The surface that this nanobody covers is made mostly of β-strands, with a little adjoining loop, and it offers exposed backbone alongside hydrophobic and charged side chains. It belongs to a bacterial AraC-type arabinose-binding/dimerisation domain-containing protein. Nothing here has been assayed: every structure and every effect on binding is a model's prediction.

Target sequence: MIKAYKLYTDATGNSKVVKGYVPDRQHLPAHQLEFKETPSPAAYDWHPAPCLQYVLTLSGQLEFTTSAAQVFLLKPGDVLLAADLTGAGHKWRLLDDTPWRRAYIRLHSLEDAGFIEDQEQDPL

Starting nanobody: QVQLVESGGGLVQAGGSLRLSCAASGFTFEVWRMEWYRQAPGKEREGLWGTDPEGHGTRYADSVKGRFTISRDNAKNTVYLQMNSLKPEDTAVYYCNVLEYLRENIFQAYWGQGTQVTVSA

Computed backbone of the complex, before any changes:
Amino acid sequence: MIKAYKLYTDATGNSKVVKGYVPDRQHLPAHQLEFKETPSPAAYDWHPAPCLQYVLTLSGQLEFTTSAAQVFLLKPGDVLLAADLTGAGHKWRLLDDTPWRRAYIRLHSLEDAGFIEDQEQDPL
Amino acid sequence: QVQLVESGGGLVQAGGSLRLSCAASGFTFEVWRMEWYRQAPGKEREGLWGTDPEGHGTRYADSVKGRFTISRDNAKNTVYLQMNSLKPEDTAVYYCNVLEYLRENIFQAYWGQGTQVTVSA
Repeated sequence: MIKAYKLYTDATGNSKVVKGYVPDRQHLPAHQLEFKETPSPAAYDWHPAPCLQYVLTLSGQLEFTTSAAQVFLLKPGDVLLAADLTGAGHKWRLLDDTPWRRAYIRLHSLEDAGFIEDQEQDPL
Repeated sequence: QVQLVESGGGLVQAGGSLRLSCAASGFTFEVWRMEWYRQAPGKEREGLWGTDPEGHGTRYADSVKGRFTISRDNAKNTVYLQMNSLKPEDTAVYYCNVLEYLRENIFQAYWGQGTQVTVSA
């Protein structure tokens, strides 16, 4: 099991985050890969995800805030499914002196993501 | 309902001291992390200090090192920011927040209304 987070837009138009996982040894169809680096210090104000994508963090520690005021950290090795495609979305800031280095993997559809939400908690 | 009320702001001369208070209500247990922030006109909100449920403090801002100190009183659900050796650049609206635990690594933030601190030269 590979731990992952998913950003999504709820029925009221607010971005929220849920915890889940991606199954081991599963082939997932994908469209495009982009590597990106953002030097410290850095922050980016409110925005929705620009497209449906996985974000794989290779370096840097970030604080993410959703428009529903949920807060979580992304650290090296964390997997994020960005699916909050509408609304105010989220914002982030880089917490340390290490650049945020990551890979973006664009998906064709949410069904292709293979993300499984944790069963032990309901988002409220 | 979660409510946060900051108090203790005001006008003070440079070199002076203030103690800010943040009274929290709507919680029934000690699972929250409390933080102090400030926002000067035209600037982004800056994190200053945080404290965990056990009372351990973490300072986020180098600019307040040795001058500002966080403390908490769990019996009163109140967090304090002791501000010493105040400078004109400390002029800002000061906010507290609480981060309610939802699940591992995910928190819900609640913010107070803020209290104005003005430091005259």

Numbering runs sequentially along each chain and follows no antibody scheme. At the start, the binder meets the target through CDR3, from Leu102 to Ala109. Each step mutates the running best and is compared with it.

Step 1 puts phenylalanine in place of Gln108 and valine in place of Ala109, and the model output is severely impaired binding. In the starting design, Gln108 hydrogen-bonds to the backbone of target Ala68 and Ala69, while Ala109 pairs its backbone with Ala69. A phenyl ring cannot replace a hydrogen-bonding amide, which may be the trouble, but the variant has no reliable pose to inspect.

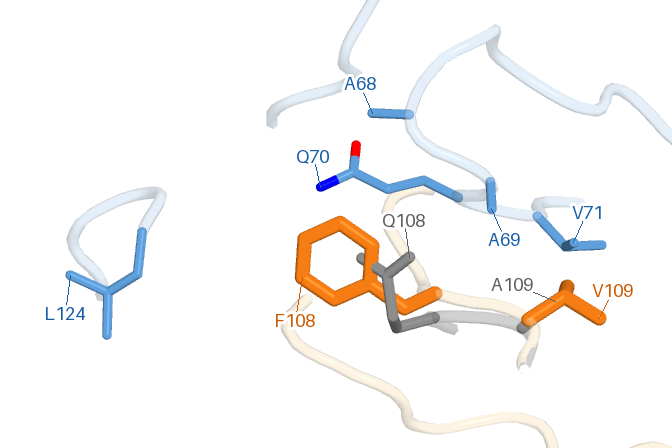
Phenylalanine 108 and valine 109, overlaid on the earlier pose near target Ala68, Ala69 and Val71, with old side chains gray, new ones orange and target residues blue. The close-ups each come from a single predicted structure, whose polar contacts are dashed; the text goes by what most predictions agree on, which may be fewer bonds.

In step 2, with histidine in place of Phe107, predicted binding is greatly impaired. Phe107 forms a main-chain hydrogen bond with target Val71. Histidine could make that bond too, yet the model cannot place the variant with confidence. A smaller, more polar ring probably suits this hydrophobic neighborhood poorly.

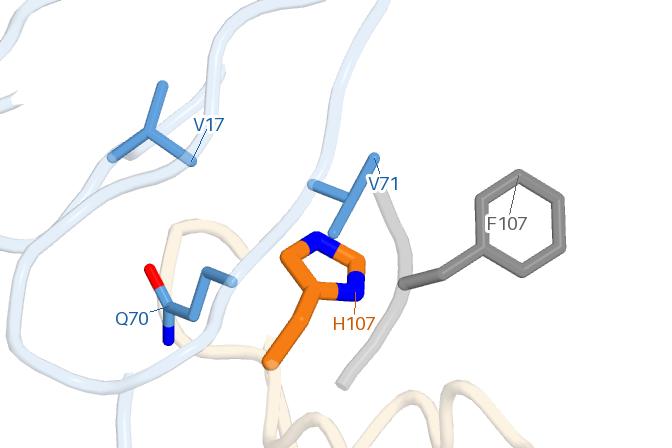
Histidine in place of Phe107, overlaid on the earlier pose beside target Val17, Gln70 and Val71.

Step 3 applies alanine in place of Arg103, serine in place of Asn105 and methionine in place of Phe107, and binding is expected to fall sharply. Arg103 lies against target Lys19 and Gln121, and Asn105 hydrogen-bonds to target Tyr5 and the backbone of Leu73. Shorter side chains may not reach these partners, although without a trustworthy pose we cannot apportion the loss.

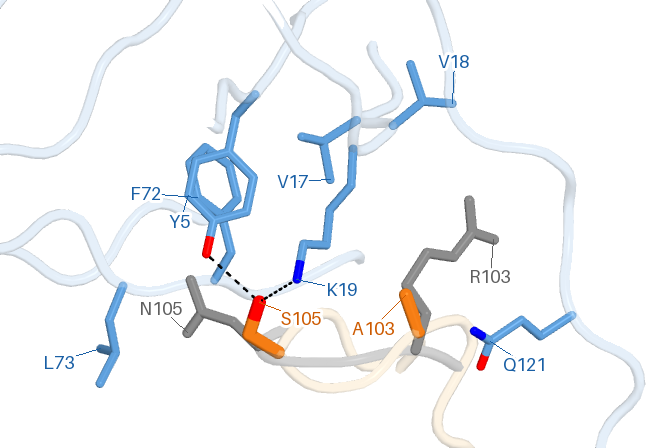
Serine 105 and alanine 103 near target Tyr5, Lys19, Leu73 and Gln121.

Step 4 evaluates valine in place of Ala109 alone, and the computed call is neutral. The backbone bond to target Ala69 survives, while the side chain's contact moves from Ala69 to Val71. Since valine is tolerated, the loss in step 1 probably comes from phenylalanine 108 or from the combination. The starting design remains the running best.

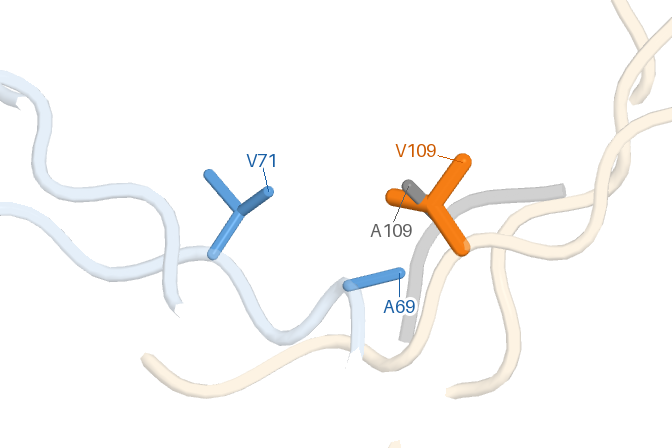
Valine in place of Ala109, with target Ala69 and Val71.

For step 5, glycine in place of Phe29 in CDR1 and isoleucine in place of Thr51 in CDR2, the model reports greatly improved binding. Neither position touches the target steadily, before or after. Elsewhere, binder Arg33 gains a salt bridge with target Glu63, despite approaching the like-charged Arg93, and Phe107 now rests against Val71. The mutations may act indirectly by changing how the loops sit. Both enter the running best.

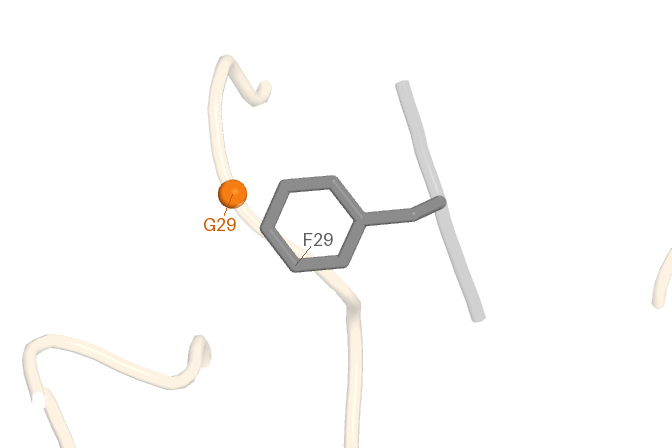
Glycine in place of Phe29, with the old binder overlaid on the new pose and no target residue near enough to draw.

Step 6 brings aspartate in place of Glu54, isoleucine in place of Leu102 and glycine in place of Ala109, and modelled binding is badly impaired. Glu54 has no lasting target contact, and Leu102 only grazes target Gln70 and Asp122. Glycine removes the methyl group that meets target Ala69 and may loosen the paired backbone, but no dependable pose emerges to single out a cause.

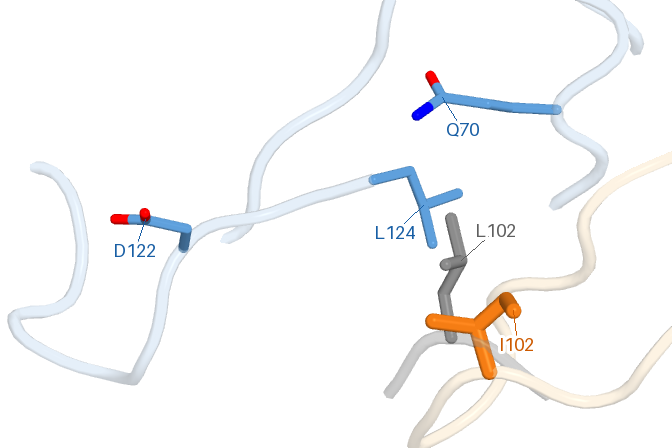
Isoleucine in place of Leu102, near target Gln70, Asp122 and Leu124.

With lysine in place of Arg103, alanine in place of Ile106 and valine in place of Phe107 in step 7, predicted binding is much reduced. The binder adopts a different pose. Ile106's packing against target Val17, Val18 and Lys19 gives way to an alanine contact with Leu124, and position 107 loses its backbone bond to Val71. Lysine 103 finds a salt bridge with target Asp122, which apparently does not compensate.

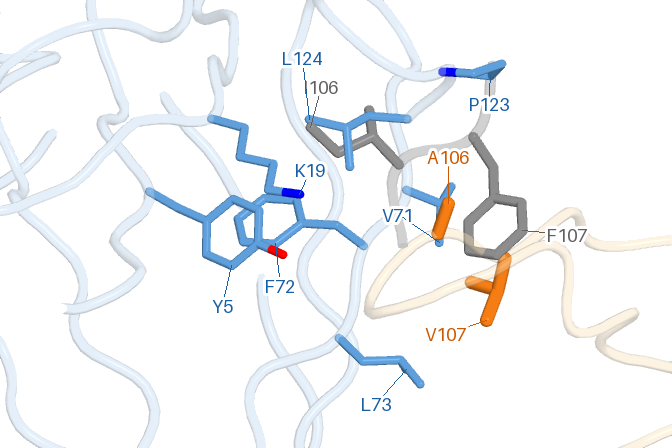
Alanine 106 and valine 107 near target Val71, Leu73 and Leu124.

Step 8 tests aspartate in place of Glu30, lysine in place of Pro53 and threonine in place of Tyr101, and the prediction is favorable. These positions, one in each CDR, make no steady target contact in either design, and binder Arg103 even stops packing against target Lys19. The contacts do not explain the gain. All three mutations are carried forward.

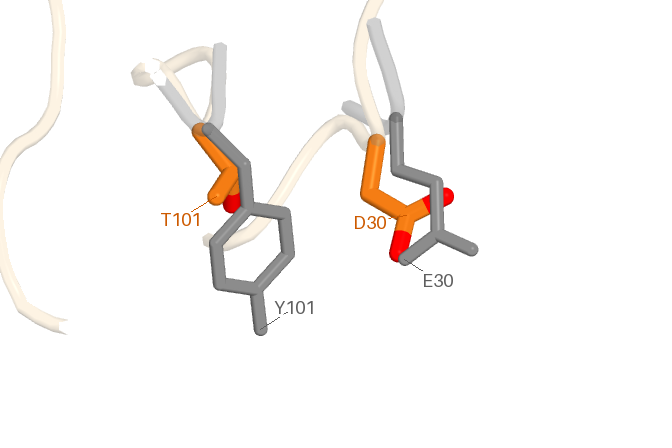
Threonine 101 and aspartate 30, with no target residue near enough to draw.

Model output for step 9, tyrosine in place of Phe107, is essentially unaltered binding. Tyrosine keeps both the backbone bond and the packing with target Val71. Read alongside the histidine result, this suggests that the six-membered ring is useful and an added hydroxyl is merely tolerated. The running best keeps phenylalanine.

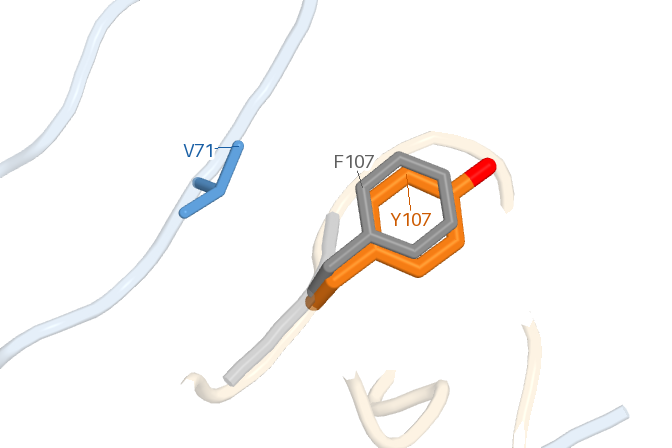
Tyrosine in place of Phe107, beside target Val71.

Under step 10, glycine in place of Ile106 and tryptophan in place of Phe107, computed binding is heavily impaired. Glycine leaves no side chain to cover target Val17, Val18 and Lys19, while tryptophan adds bulk beside Val71. Either could unsettle the loop, and the model finds no convincing pose.

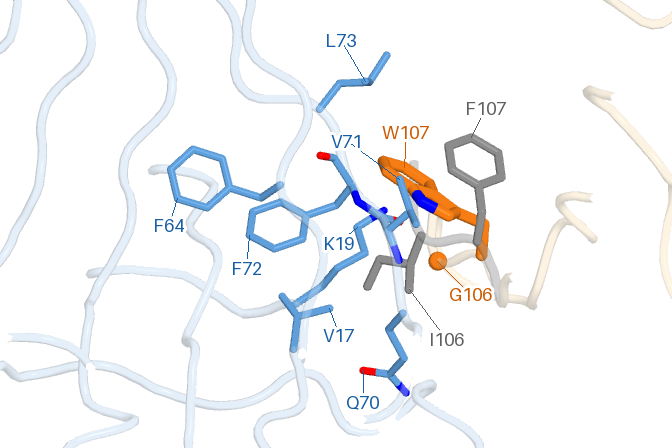
Tryptophan 107 and glycine 106, overlaid on the earlier pose near target Val17, Lys19 and Val71.

With methionine in place of Asn105 in step 11, binding is predicted to drop steeply. Methionine lies against target Tyr5, but the hydrogen bonds to Tyr5 and the Leu73 backbone vanish, as does the packing on Leu73. Binder Gln108 picks up some contact with target Ala69. This single mutation is good evidence that the asparagine amide, which both donates and accepts hydrogen bonds, supplies something hydrophobic contact does not.

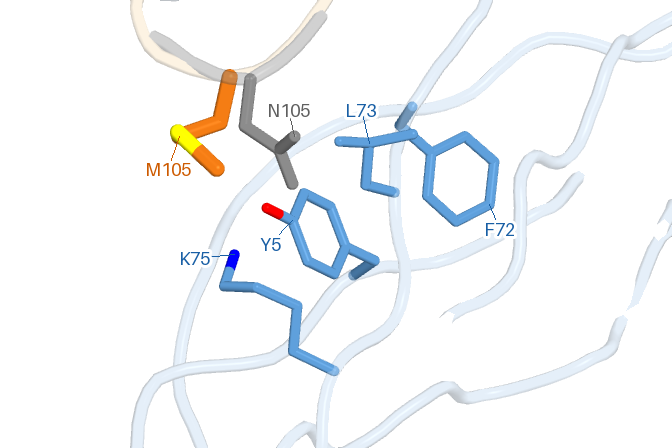
Methionine in place of Asn105, near target Tyr5, Phe72 and Leu73.

Step 12 evaluates lysine in place of Arg103 and proline in place of Ile106, and the modelled call is strongly unfavorable. In the running best, Arg103 touches target Gln121 and Ile106 covers the Val17 to Lys19 stretch. Proline restricts the backbone and might distort the segment that pairs with the target, though the variant's placement is too uncertain to tell.

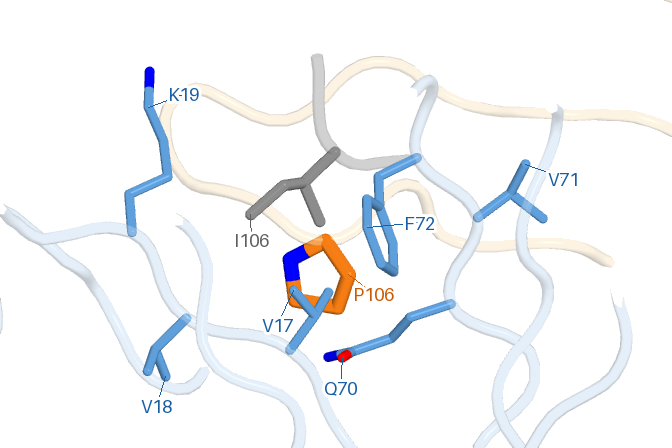
Proline in place of Ile106, overlaid on the earlier pose near target Val17, Val18 and Lys19.

For step 13, tyrosine in place of Ile106 and valines in place of Phe107 and Ala109, the model gives impaired binding. The pose shifts, and tyrosine 106 meets target Tyr5, Asp122 and Leu124 instead of the Val17 stretch. Valine 107 keeps its backbone bond, but positions 108 and 109 lose their hydrogen bonds to the target, and Arg33 loses its salt bridge. New contacts from binder Trp32 and Arg33 to target Leu95 seem a poor exchange.

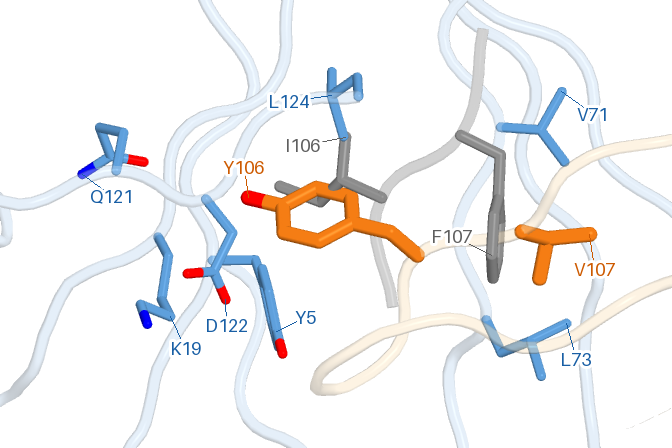
Tyrosine 106 and valine 107 near target Tyr5, Val71, Asp122 and Leu124.

In step 14, with serine in place of Gly50 in CDR2, predicted binding is improved. Neither residue makes steady contact with the target. Serine may steady the binder's own structure by limiting backbone freedom, but the contacts offer no explanation. The mutation joins the running best.

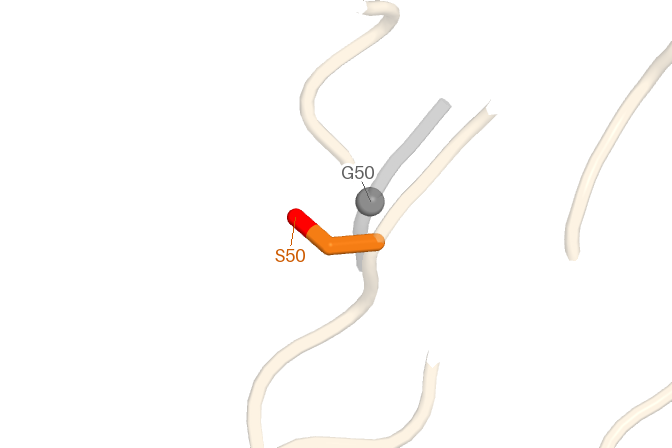
Serine in place of Gly50, with no target residue near enough to draw.

Step 15 applies phenylalanine in place of Leu102, aspartate in place of Asn105 and tryptophan in place of Phe107, and expected binding is greatly reduced. Position 102 still only brushes target Gln70, and tryptophan keeps the Val71 contacts while adding Phe72. Aspartate, which cannot donate a side-chain hydrogen bond, leaves target Tyr5 and Leu73 for salt bridges with Lys3 and Lys19. Binder Glu35 also nears the like-charged target Glu63. Losing the amide is a plausible cause, as in step 11, though it is not isolated here.

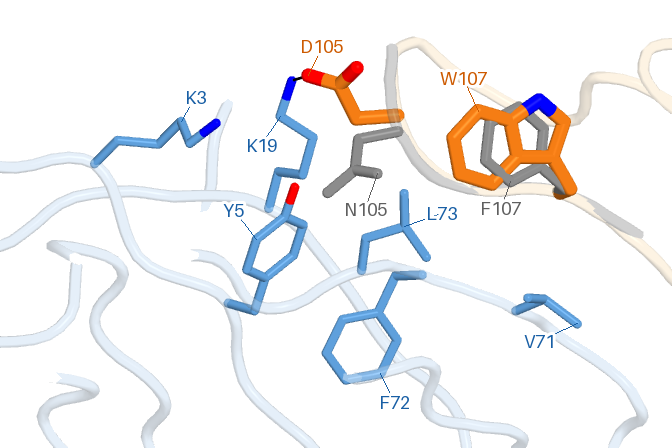
Aspartate 105 and tryptophan 107 near target Lys3, Tyr5, Lys19, Val71 and Phe72.

Step 16 tests asparagine in place of Gly29, glutamate in place of Asp52 and tyrosine in place of Phe107, and the prediction is neutral. Asparagine 29 reaches target Leu124, position 52 stays out of steady contact, and tyrosine again preserves the Val71 interactions. An extra contact need not bring a gain, and the running best is unchanged.

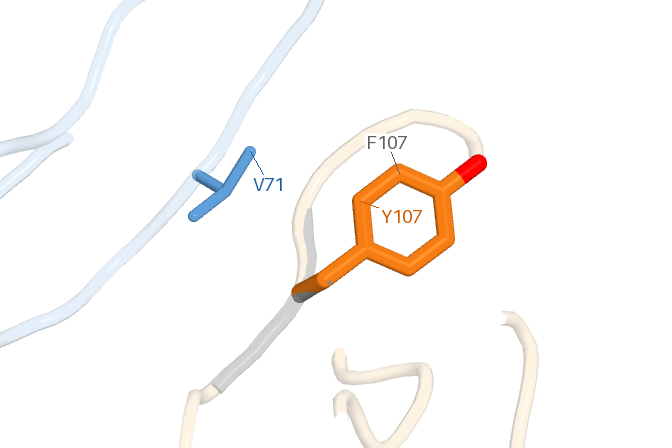
Tyrosine in place of Phe107, next to target Val71.

Model output for step 17, valine in place of Phe107 and aspartate in place of Ala109, is drastically impaired binding. Valine removes the ring that lies on target Val71, and aspartate puts a charge where a methyl group meets target Ala69. Both look ill suited to nonpolar partners, but there is no credible pose to confirm it.

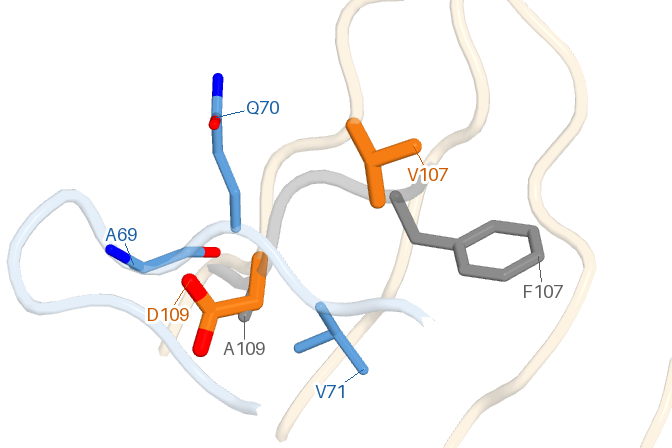
Valine 107 and aspartate 109, overlaid on the earlier pose near target Ala69, Gln70 and Val71.

Under step 18, threonine in place of Ile106 and tryptophan in place of Phe107, modelled binding is severely impaired. The pose shifts. Tryptophan keeps its backbone bond and spreads over target Val71, Phe72 and Leu73, but the smaller, polar threonine only skims the target where isoleucine packed against it. Binder Glu104 also loses its backbone hydrogen bond to target Lys19.

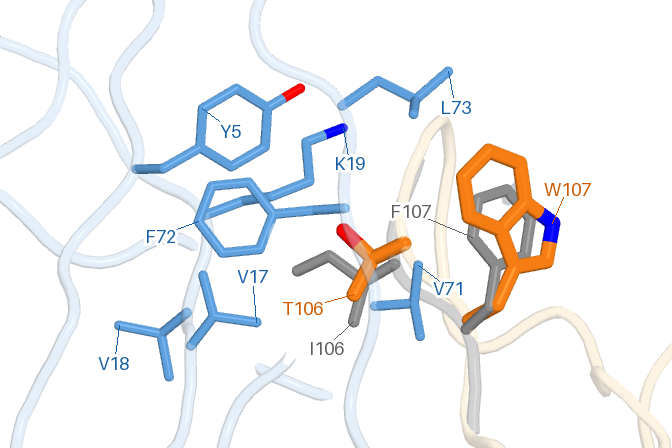
Tryptophan 107 and threonine 106 near target Val17, Lys19, Val71 and Phe72.

The best design overall comes from step 14 and carries Gly29, Asp30, Ser50, Ile51, Lys53 and Thr101. It has a confidently modelled interface and is predicted to bind far better than the start.

Final nanobody: QVQLVESGGGLVQAGGSLRLSCAASGFTGDVWRMEWYRQAPGKEREGLWSIDKEGHGTRYADSVKGRFTISRDNAKNTVYLQMNSLKPEDTAVYYCNVLETLRENIFQAYWGQGTQVTVSA

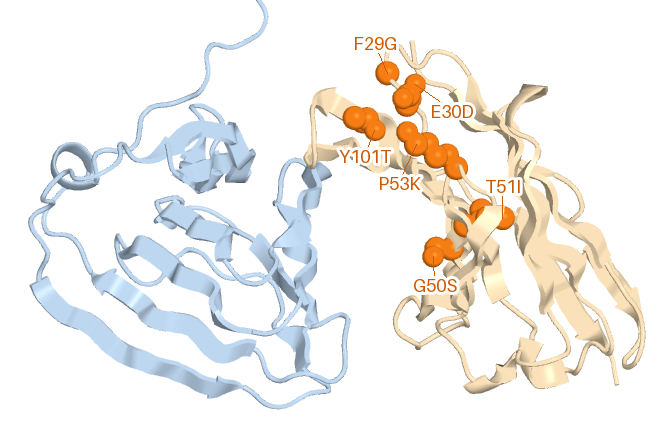
The final complex, with the target pale blue, the binder pale orange and side chains that differ from the start as orange spheres.

For this target, the predictions favor a CDR3 that pairs its backbone with target Val71 and Ala69 through positions 107 and 109. They favor asparagine at 105 for target Tyr5 and Leu73, and phenylalanine or tyrosine at 107. Position 109 suits a small nonpolar residue, alanine or valine. Isoleucine at 106, covering target Val17 to Lys19, and glutamine at 108, bonding to the backbone of target Ala68 and Ala69, also look worth keeping, although neither is mutated alone. The binder's salt bridges, Arg33 to target Glu63 and Glu104 to target Lys19, flank this core but are never directly tested.

The predictions disfavor methionine at 105 and histidine at 107. Less certainly, since these come in combinations, they disfavor serine or aspartate at 105, replacing Arg103 or Ile106, tryptophan, valine or methionine at 107, phenylalanine at 108, and glycine or aspartate at 109. Every predicted gain comes from positions without steady target contact, so the favored approach is to preserve the contacting stretch of CDR3 and vary the residues around it.